A tryptophan on one strand of the target, with a phenylalanine and a leucine close by, marks the site where this 65-residue helical minibinder sits. The target is the bacterial ADP-ribose pyrophosphatase YjhB, a member of the NUDIX family.

Target sequence: MKKIQLVNEDYEGHVDVCRHACRGIVIKDGKILLSYESNEDKYIIPGGGVEEGETFAECCAREIKEETGMIVKPIEEYLEIEEFFLNWQHIQHYFLCEFVEDTGTQALTDAEIKNGDVPRWIRFEDAIGTFGRYEEFHDINIADYGLYRREFLALKALRKSNIFVSGKEDFEITYPEGNKWIF

Starting binder: MTEEHLQELYDKLTTVMSKKEAQAFVDTVRRLFEEGTATKRNLLYLGLPGSDVLSVMQDFIKAVE

Structure prediction before any mutation:
Amino acid sequence: MKKIQLVNEDYEGHVDVCRHACRGIVIKDGKILLSYESNEDKYIIPGGGVEEGETFAECCAREIKEETGMIVKPIEEYLEIEEFFLNWQHIQHYFLCEFVEDTGTQALTDAEIKNGDVPRWIRFEDAIGTFGRYEEFHDINIADYGLYRREFLALKALRKSNIFVSGKEDFEITYPEGNKWIF
Amino acid sequence: MTEEHLQELYDKLTTVMSKKEAQAFVDTVRRLFEEGTATKRNLLYLGLPGSDVLSVMQDFIKAVE
Repeated sequence: MKKIQLVNEDYEGHVDVCRHACRGIVIKDGKILLSYESNEDKYIIPGGGVEEGETFAECCAREIKEETGMIVKPIEEYLEIEEFFLNWQHIQHYFLCEFVEDTGTQALTDAEIKNGDVPRWIRFEDAIGTFGRYEEFHDINIADYGLYRREFLALKALRKSNIFVSGKEDFEITYPEGNKWIF
Repeated sequence: MTEEHLQELYDKLTTVMSKKEAQAFVDTVRRLFEEGTATKRNLLYLGLPGSDVLSVMQDFIKAVE
């Protein structure tokens, strides 16, 4: 299992709060399942925050079903991306998932309804290309920059290819011992 | 920025996360404002892990601008 650490310049050198989220990579017929925020014209790998009493795999499956209406089977956690900023640590757990069924019914939160979330099957290389444009947001919207960069790193890590991080860095990227990442 | 703003933030956050997590967010936001170090950037980054949390933080930022 691969691990990426992003240490923000605002990191206070200690962690008081840790938040976990899970995201699932679902590939079918050369396409990856994404959540598309139609009112914001943005993509995200489906997922969300871990709830009490569930495993990371259970969180992944639950969030994908709620956001996309699709039932999946998480097979393997292949990546953790850890972000350190202020007194916080955010940990994103990425799973390889098997597609099982499309129920045709989402269960969106009010925020997701406001964003116009719909599922989209996108050619895998187009998804990498889309998230790879994260530099375009750096001076426009720092949250979109961080989100797209994180998702780009997640898809590149899945392909076991060289991973190149470029542009303006609000984070220091570190390579934890035992990881086989090329940056 | 007022305690009413923070109460509304807490109430919205508890719809998308646990009460413990929501309180931690509010405590962090209060600290940043009290210290004079709150920025749009660091407030947005608190919401980065999820699009619904980010949406709540964006609403909060707009309310206090």

Every structure and every effect on binding here is a computer prediction, and nothing has been measured. Each round makes one mutation in the parent, meaning the best design so far.

## Round 1: P49Y

The binder's P49, in helix 3, rests against target H90 and makes backbone hydrogen bonds to R23 and Q92. Is a tyrosine variant at least as good as the parent?

Yes, it is predicted to match the parent, which stays in place. Y49 keeps those contacts, reaches target R19, H20, A21 and G49, and hydrogen-bonds to the backbone of H20 and G49. The contacts do not explain why this wider footprint earns nothing.

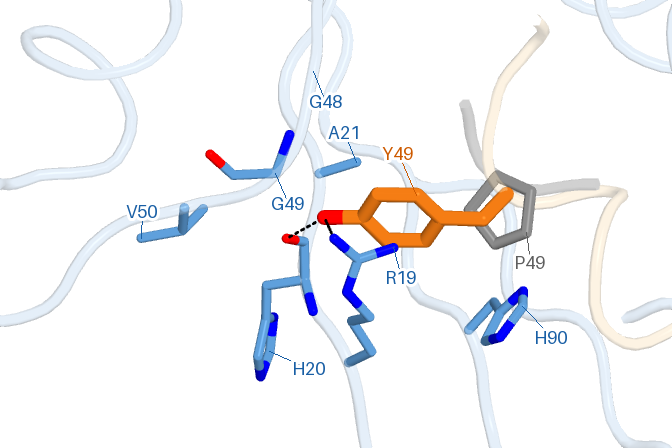
P49Y near target R19, H20, A21, G49 and H90, with the old side chain gray, the new one orange and target residues blue. Here and below, any dashes link polar atoms that lie close in one sampled model; the text counts only contacts that most of the models share.

## Round 2: Y45F

Also in helix 3, binder Y45 lies against target F85 and I142. Does binding drop when the ring loses its hydroxyl?

No, predicted binding climbs, and Y45F is carried forward. F45 keeps I142 and trades F85 for target N8, E9 and D10, while binder L44 also meets I142. The gain may come from removing a hydroxyl that fits poorly at the tip of a rigid ring, more than from the new contacts.

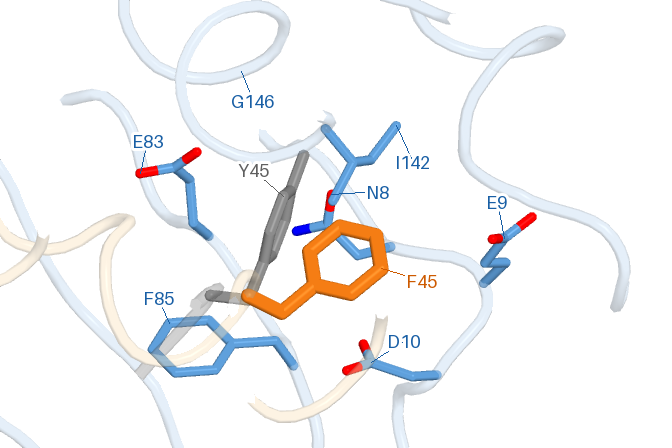
Y45F with target N8, E9, D10, F85 and I142.

## Round 3: R41W

Binder R41, in helix 3, forms a salt bridge with target E9 and leans on I142. With tryptophan here, is binding up, down or flat?

Far down, in the prediction, so arginine stays. W41 still touches I142, but the salt bridge is gone, as is the hydrogen bond from binder T28 to target N87. A bulky, mostly nonpolar ring is probably a poor neighbor for this acidic loop.

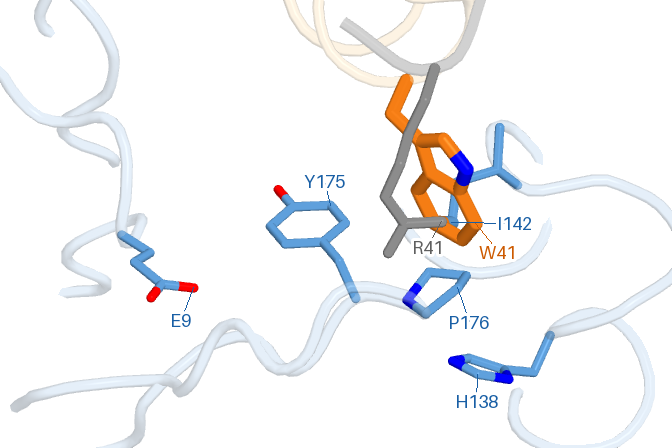
R41W with target E9, H138 and I142.

## Round 4: L46T

In helix 3, binder L46 covers the target's hydrophobic F85 and L86. Does threonine clear the bar set by the parent?

No, its computed binding falls short, and leucine is kept. T46 only grazes those residues, and binder L44 loses contact with target I142. The shorter, more polar side chain likely leaves the greasy patch poorly covered.

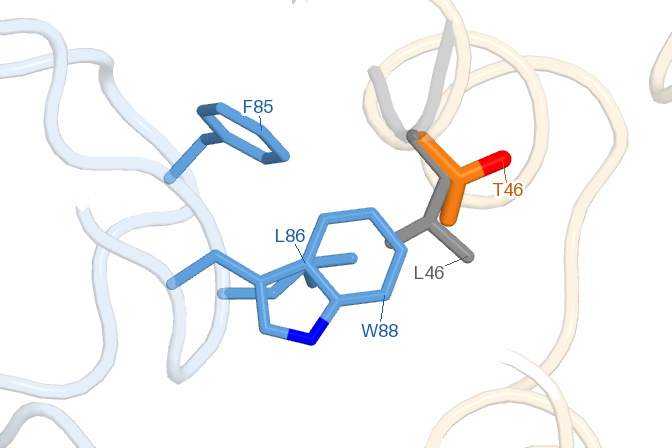
L46T with target F85, L86 and W88.

## Round 5: F25V

Binder F25, in helix 2, sits against the target's tryptophan, W88. Does binding drop when a small valine replaces the ring?

No, it is predicted to rise, and F25V joins the parent. V25 still touches W88, binder L46 now reaches it too, and binder P49 meets target R19. One reading is that the smaller side chain lets its neighbors settle closer to the target.

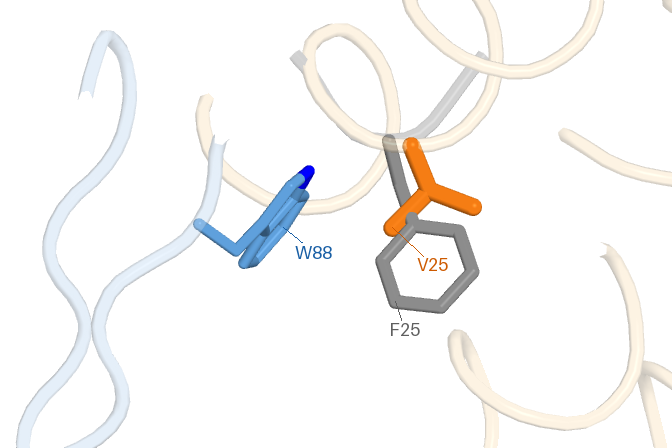
F25V beside target W88.

## Round 6: P49L

Binder P49 now touches target R19, F85 and H90, with its backbone bonds to R23 and Q92 intact. Does leucine send binding up or down, or leave it flat?

Up, by the prediction, and P49L is carried forward. L49 nestles among target F85, W88 and H90, and its backbone bonds to R19 in place of R23 and Q92. Binder L48 gains a backbone bond to H90. Leucine plausibly suits this aromatic cluster, and replacing proline may also free the backbone to rearrange.

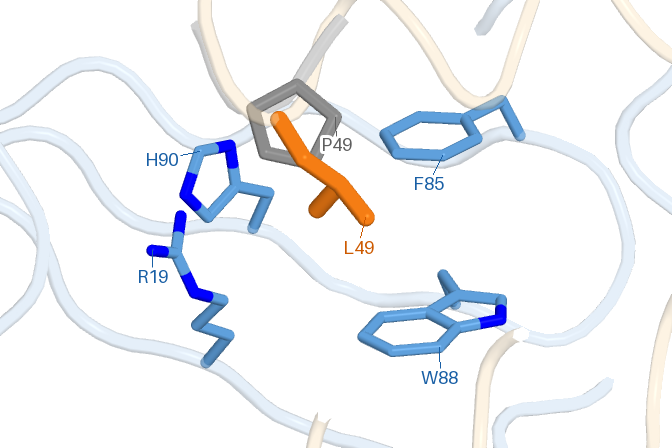
P49L with target R19, F85, W88 and H90.

## Round 7: R31K

From helix 2, binder R31 makes a salt bridge to E12 in a target loop. Is lysine at least as good?

Yes, the two are level in predicted binding, and the parent keeps arginine. K31 makes the same salt bridge, which suggests that either positive side chain serves.

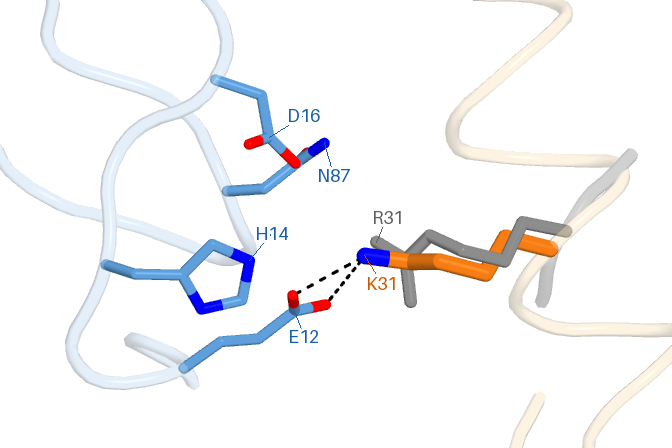
R31K with target E12, H14, D16 and N87.

## Round 8: L49Y

Binder L49 lies among target F85, W88 and H90, with a backbone bond to R19. Does binding fall with tyrosine in its place?

Yes, modelled binding falls steeply, and leucine stays. Y49 sits much as in round 1, toward target H20, A21 and G49, giving up F85 and W88. The salt bridge from binder R41 to target E9 also disappears. Tyrosine only tied with proline, so it probably forfeits the fit that leucine brought.

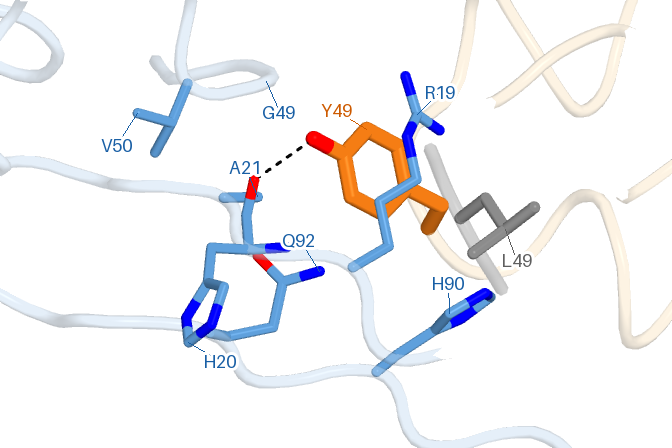
L49Y with target R19, H20, A21, G49, H90 and Q92.

## Round 9: F45G

The binder's F45 spans target N8, E9, D10, F85 and I142. Take the side chain away entirely: is binding up, down or flat?

Flat, as computed, so the parent is unchanged. G45 scarcely reaches F85 and I142, while binder N42 picks up target L86. The ring's contacts apparently add little, which fits the idea that round 2 removed a liability.

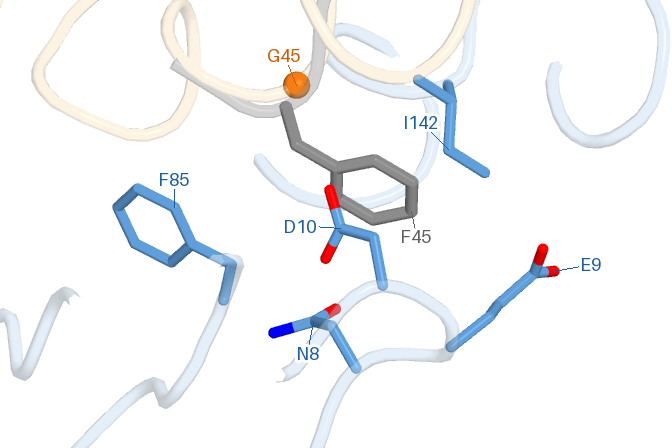
F45G with target N8, E9, D10, F85 and I142.

## Round 10: E21Y

Binder E21, in helix 2, lies along target R19 and forms a salt bridge with it. Can an uncharged tyrosine keep up with the parent?

Yes, it is predicted to draw even, though it is not adopted. Y21 touches target V17, R19 and W88 and hydrogen-bonds to the backbone of C18. These contacts may make up for the lost charge pair.

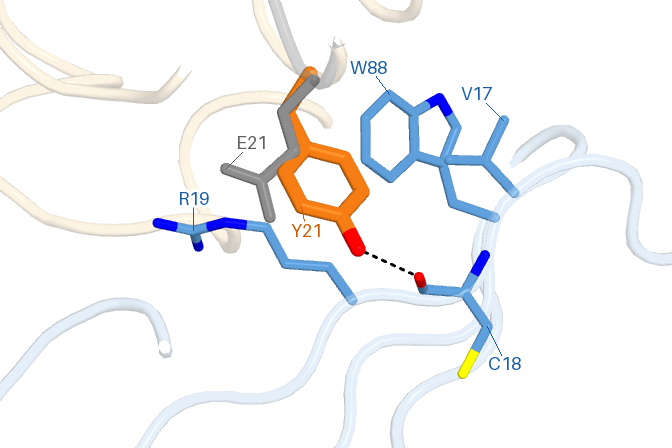
E21Y with target V17, C18, R19 and W88.

## Round 11: R41H

Binder R41 still pairs with target E9 and touches I142. Does binding drop with the shorter histidine?

No, predicted binding holds steady, and the parent stands. H41 keeps I142 and replaces the salt bridge with a hydrogen bond to E9. Set beside the tryptophan result, this suggests that a polar link to E9 is useful, even without a full charge.

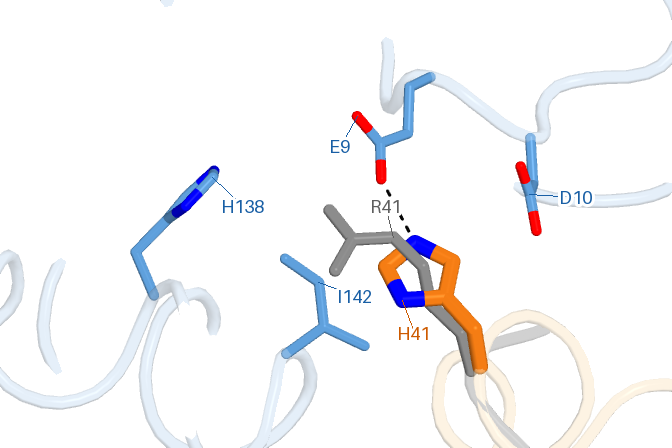
R41H with target E9, D10, H138 and I142.

## Round 12: S55Y

In helix 4, binder S55 only brushes K114 and N115 on a target helix. Which way, if any, does a large tyrosine move binding?

Neither way, in the prediction, and serine remains. Y55 makes fuller contact with N115, but resting a ring on this polar surface probably buries little of value.

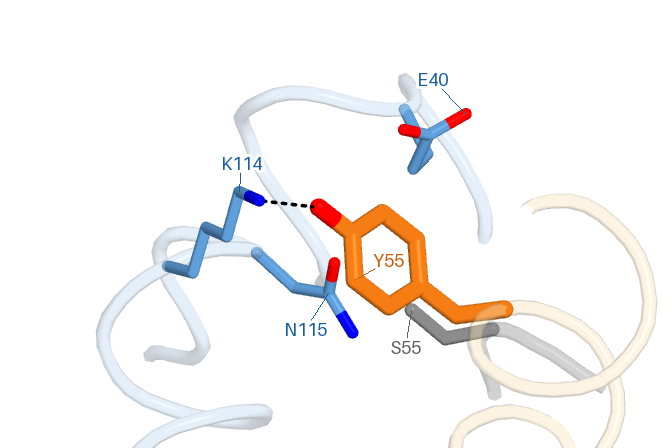
S55Y with target E40, K114 and N115.

## Round 13: L46F

Binder L46 now contacts target L86 and W88. Does phenylalanine measure up to the parent?

Yes, its computed binding is about equal, so leucine stays. F46 holds both contacts and adds target F85, while binder L49 comes against R19. Given the loss with threonine, the position seems to need enough hydrophobic bulk, which leucine already supplies.

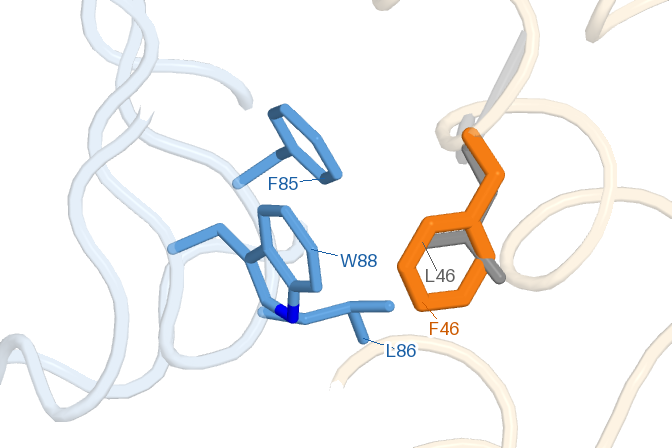
L46F with target F85, L86 and W88.

## Round 14: S55W

Binder S55 makes only glancing contact with target K114 and N115. Does binding suffer with tryptophan there?

No, it is expected to hold, and the parent is retained. W55 lies against K114, but the salt bridge from binder D59 to that lysine is lost. The changes may cancel, or this region may simply matter little.

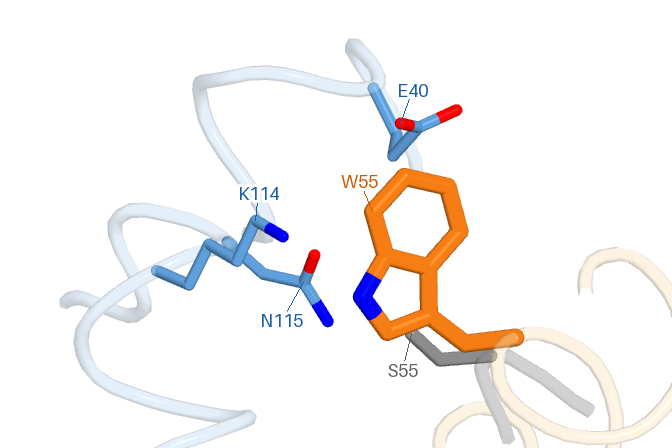
S55W with target E40, K114 and N115.

## Round 15: F45M

Binder F45 touches target N8, E9 and D10 as well as F85 and I142. Is binding higher, lower or the same with a flexible methionine?

About the same, as modelled, and F45 stays. M45 keeps all those partners except E9, and target L86 exchanges binder T28 for N42. An aromatic ring appears unnecessary here.

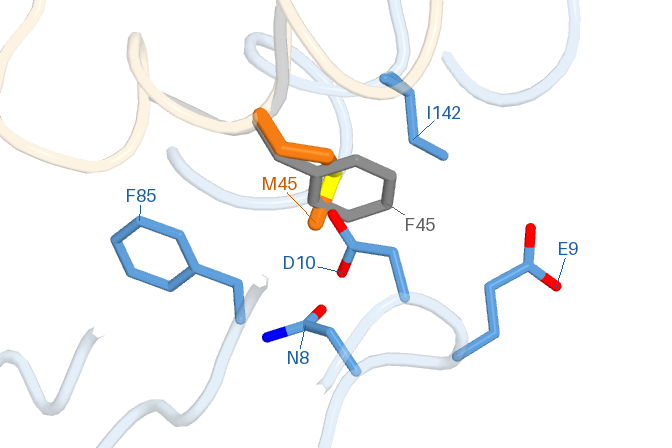
F45M with target N8, E9, D10, F85 and I142.

## Round 16: F45Q

The surroundings of binder F45 mix the target's polar N8, E9 and D10 with its nonpolar F85 and I142. Does a polar glutamine clear the parent's bar?

Yes, it ties in predicted binding without displacing the parent. Q45 hydrogen-bonds to D10 and still touches F85 and I142. Polarity alone, then, is unlikely to have been tyrosine's drawback.

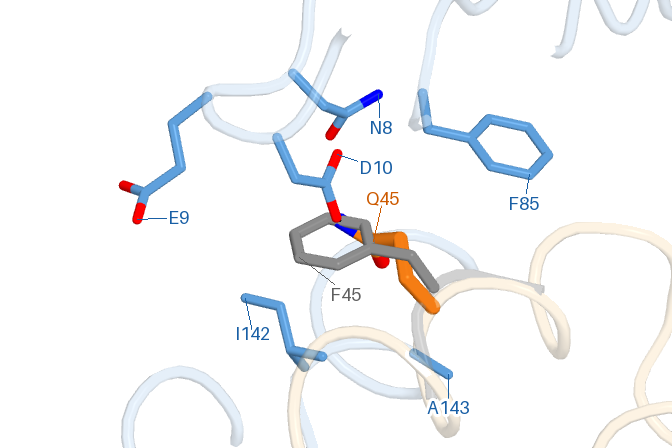
F45Q with target N8, E9, D10, F85, I142 and A143.

## Round 17: F45L

The ring of binder F45 reaches target N8, E9, D10, F85 and I142. Does binding drop with a branched leucine?

No, computed binding stays level, and the parent is kept. L45 retains only D10 and I142, and binder T28 loses target L86. As with glycine, a smaller footprint here seems to cost little.

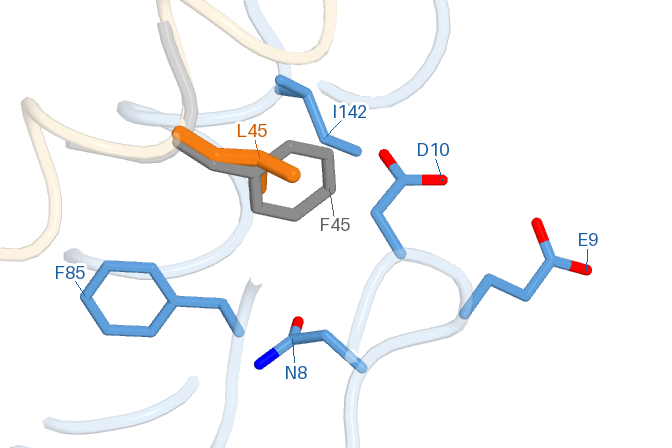
F45L with target N8, E9, D10, F85 and I142.

## The resulting design

The best design overall carries F25V, Y45F and P49L. It is predicted to bind far better than the start, and its interface is modelled with confidence.

Final binder: MTEEHLQELYDKLTTVMSKKEAQAVVDTVRRLFEEGTATKRNLLFLGLLGSDVLSVMQDFIKAVE

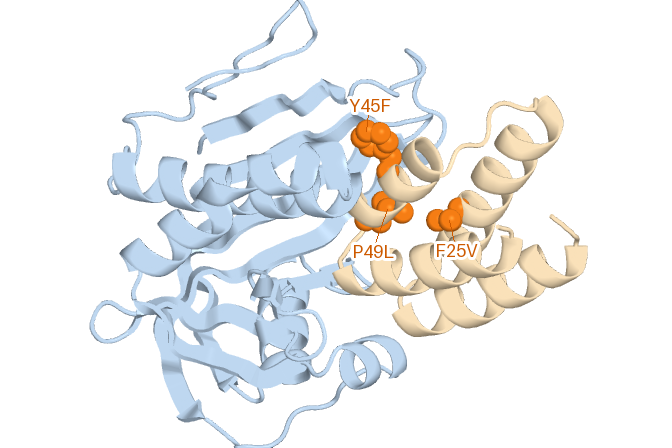
The whole final complex, with the target pale blue, the binder pale orange and the side chains that differ from the start as orange spheres.

## What does this target want from a binder?

The predictions favor well-fitted hydrophobic side chains on the target's F85, L86, W88 and H90. Binder positions 25, 46 and 49 appear to carry this core. Valine does better than phenylalanine at 25, leucine or phenylalanine serves at 46, and leucine beats both proline and tyrosine at 49.

Around the core, they favor a polar partner for target E9, either arginine or histidine at binder position 41. Arginine and lysine at 31 pair equally well with target E12, and either glutamate or tyrosine at 21 can face target R19. Binder position 45 accepts side chains from glycine to phenylalanine, and large rings at 55 bring no predicted gain.

The choices to avoid in the binder, by these predictions, are tryptophan at 41, tyrosine at 45, a small polar residue such as threonine at 46, and proline or tyrosine at 49, however many neighbors that tyrosine touches.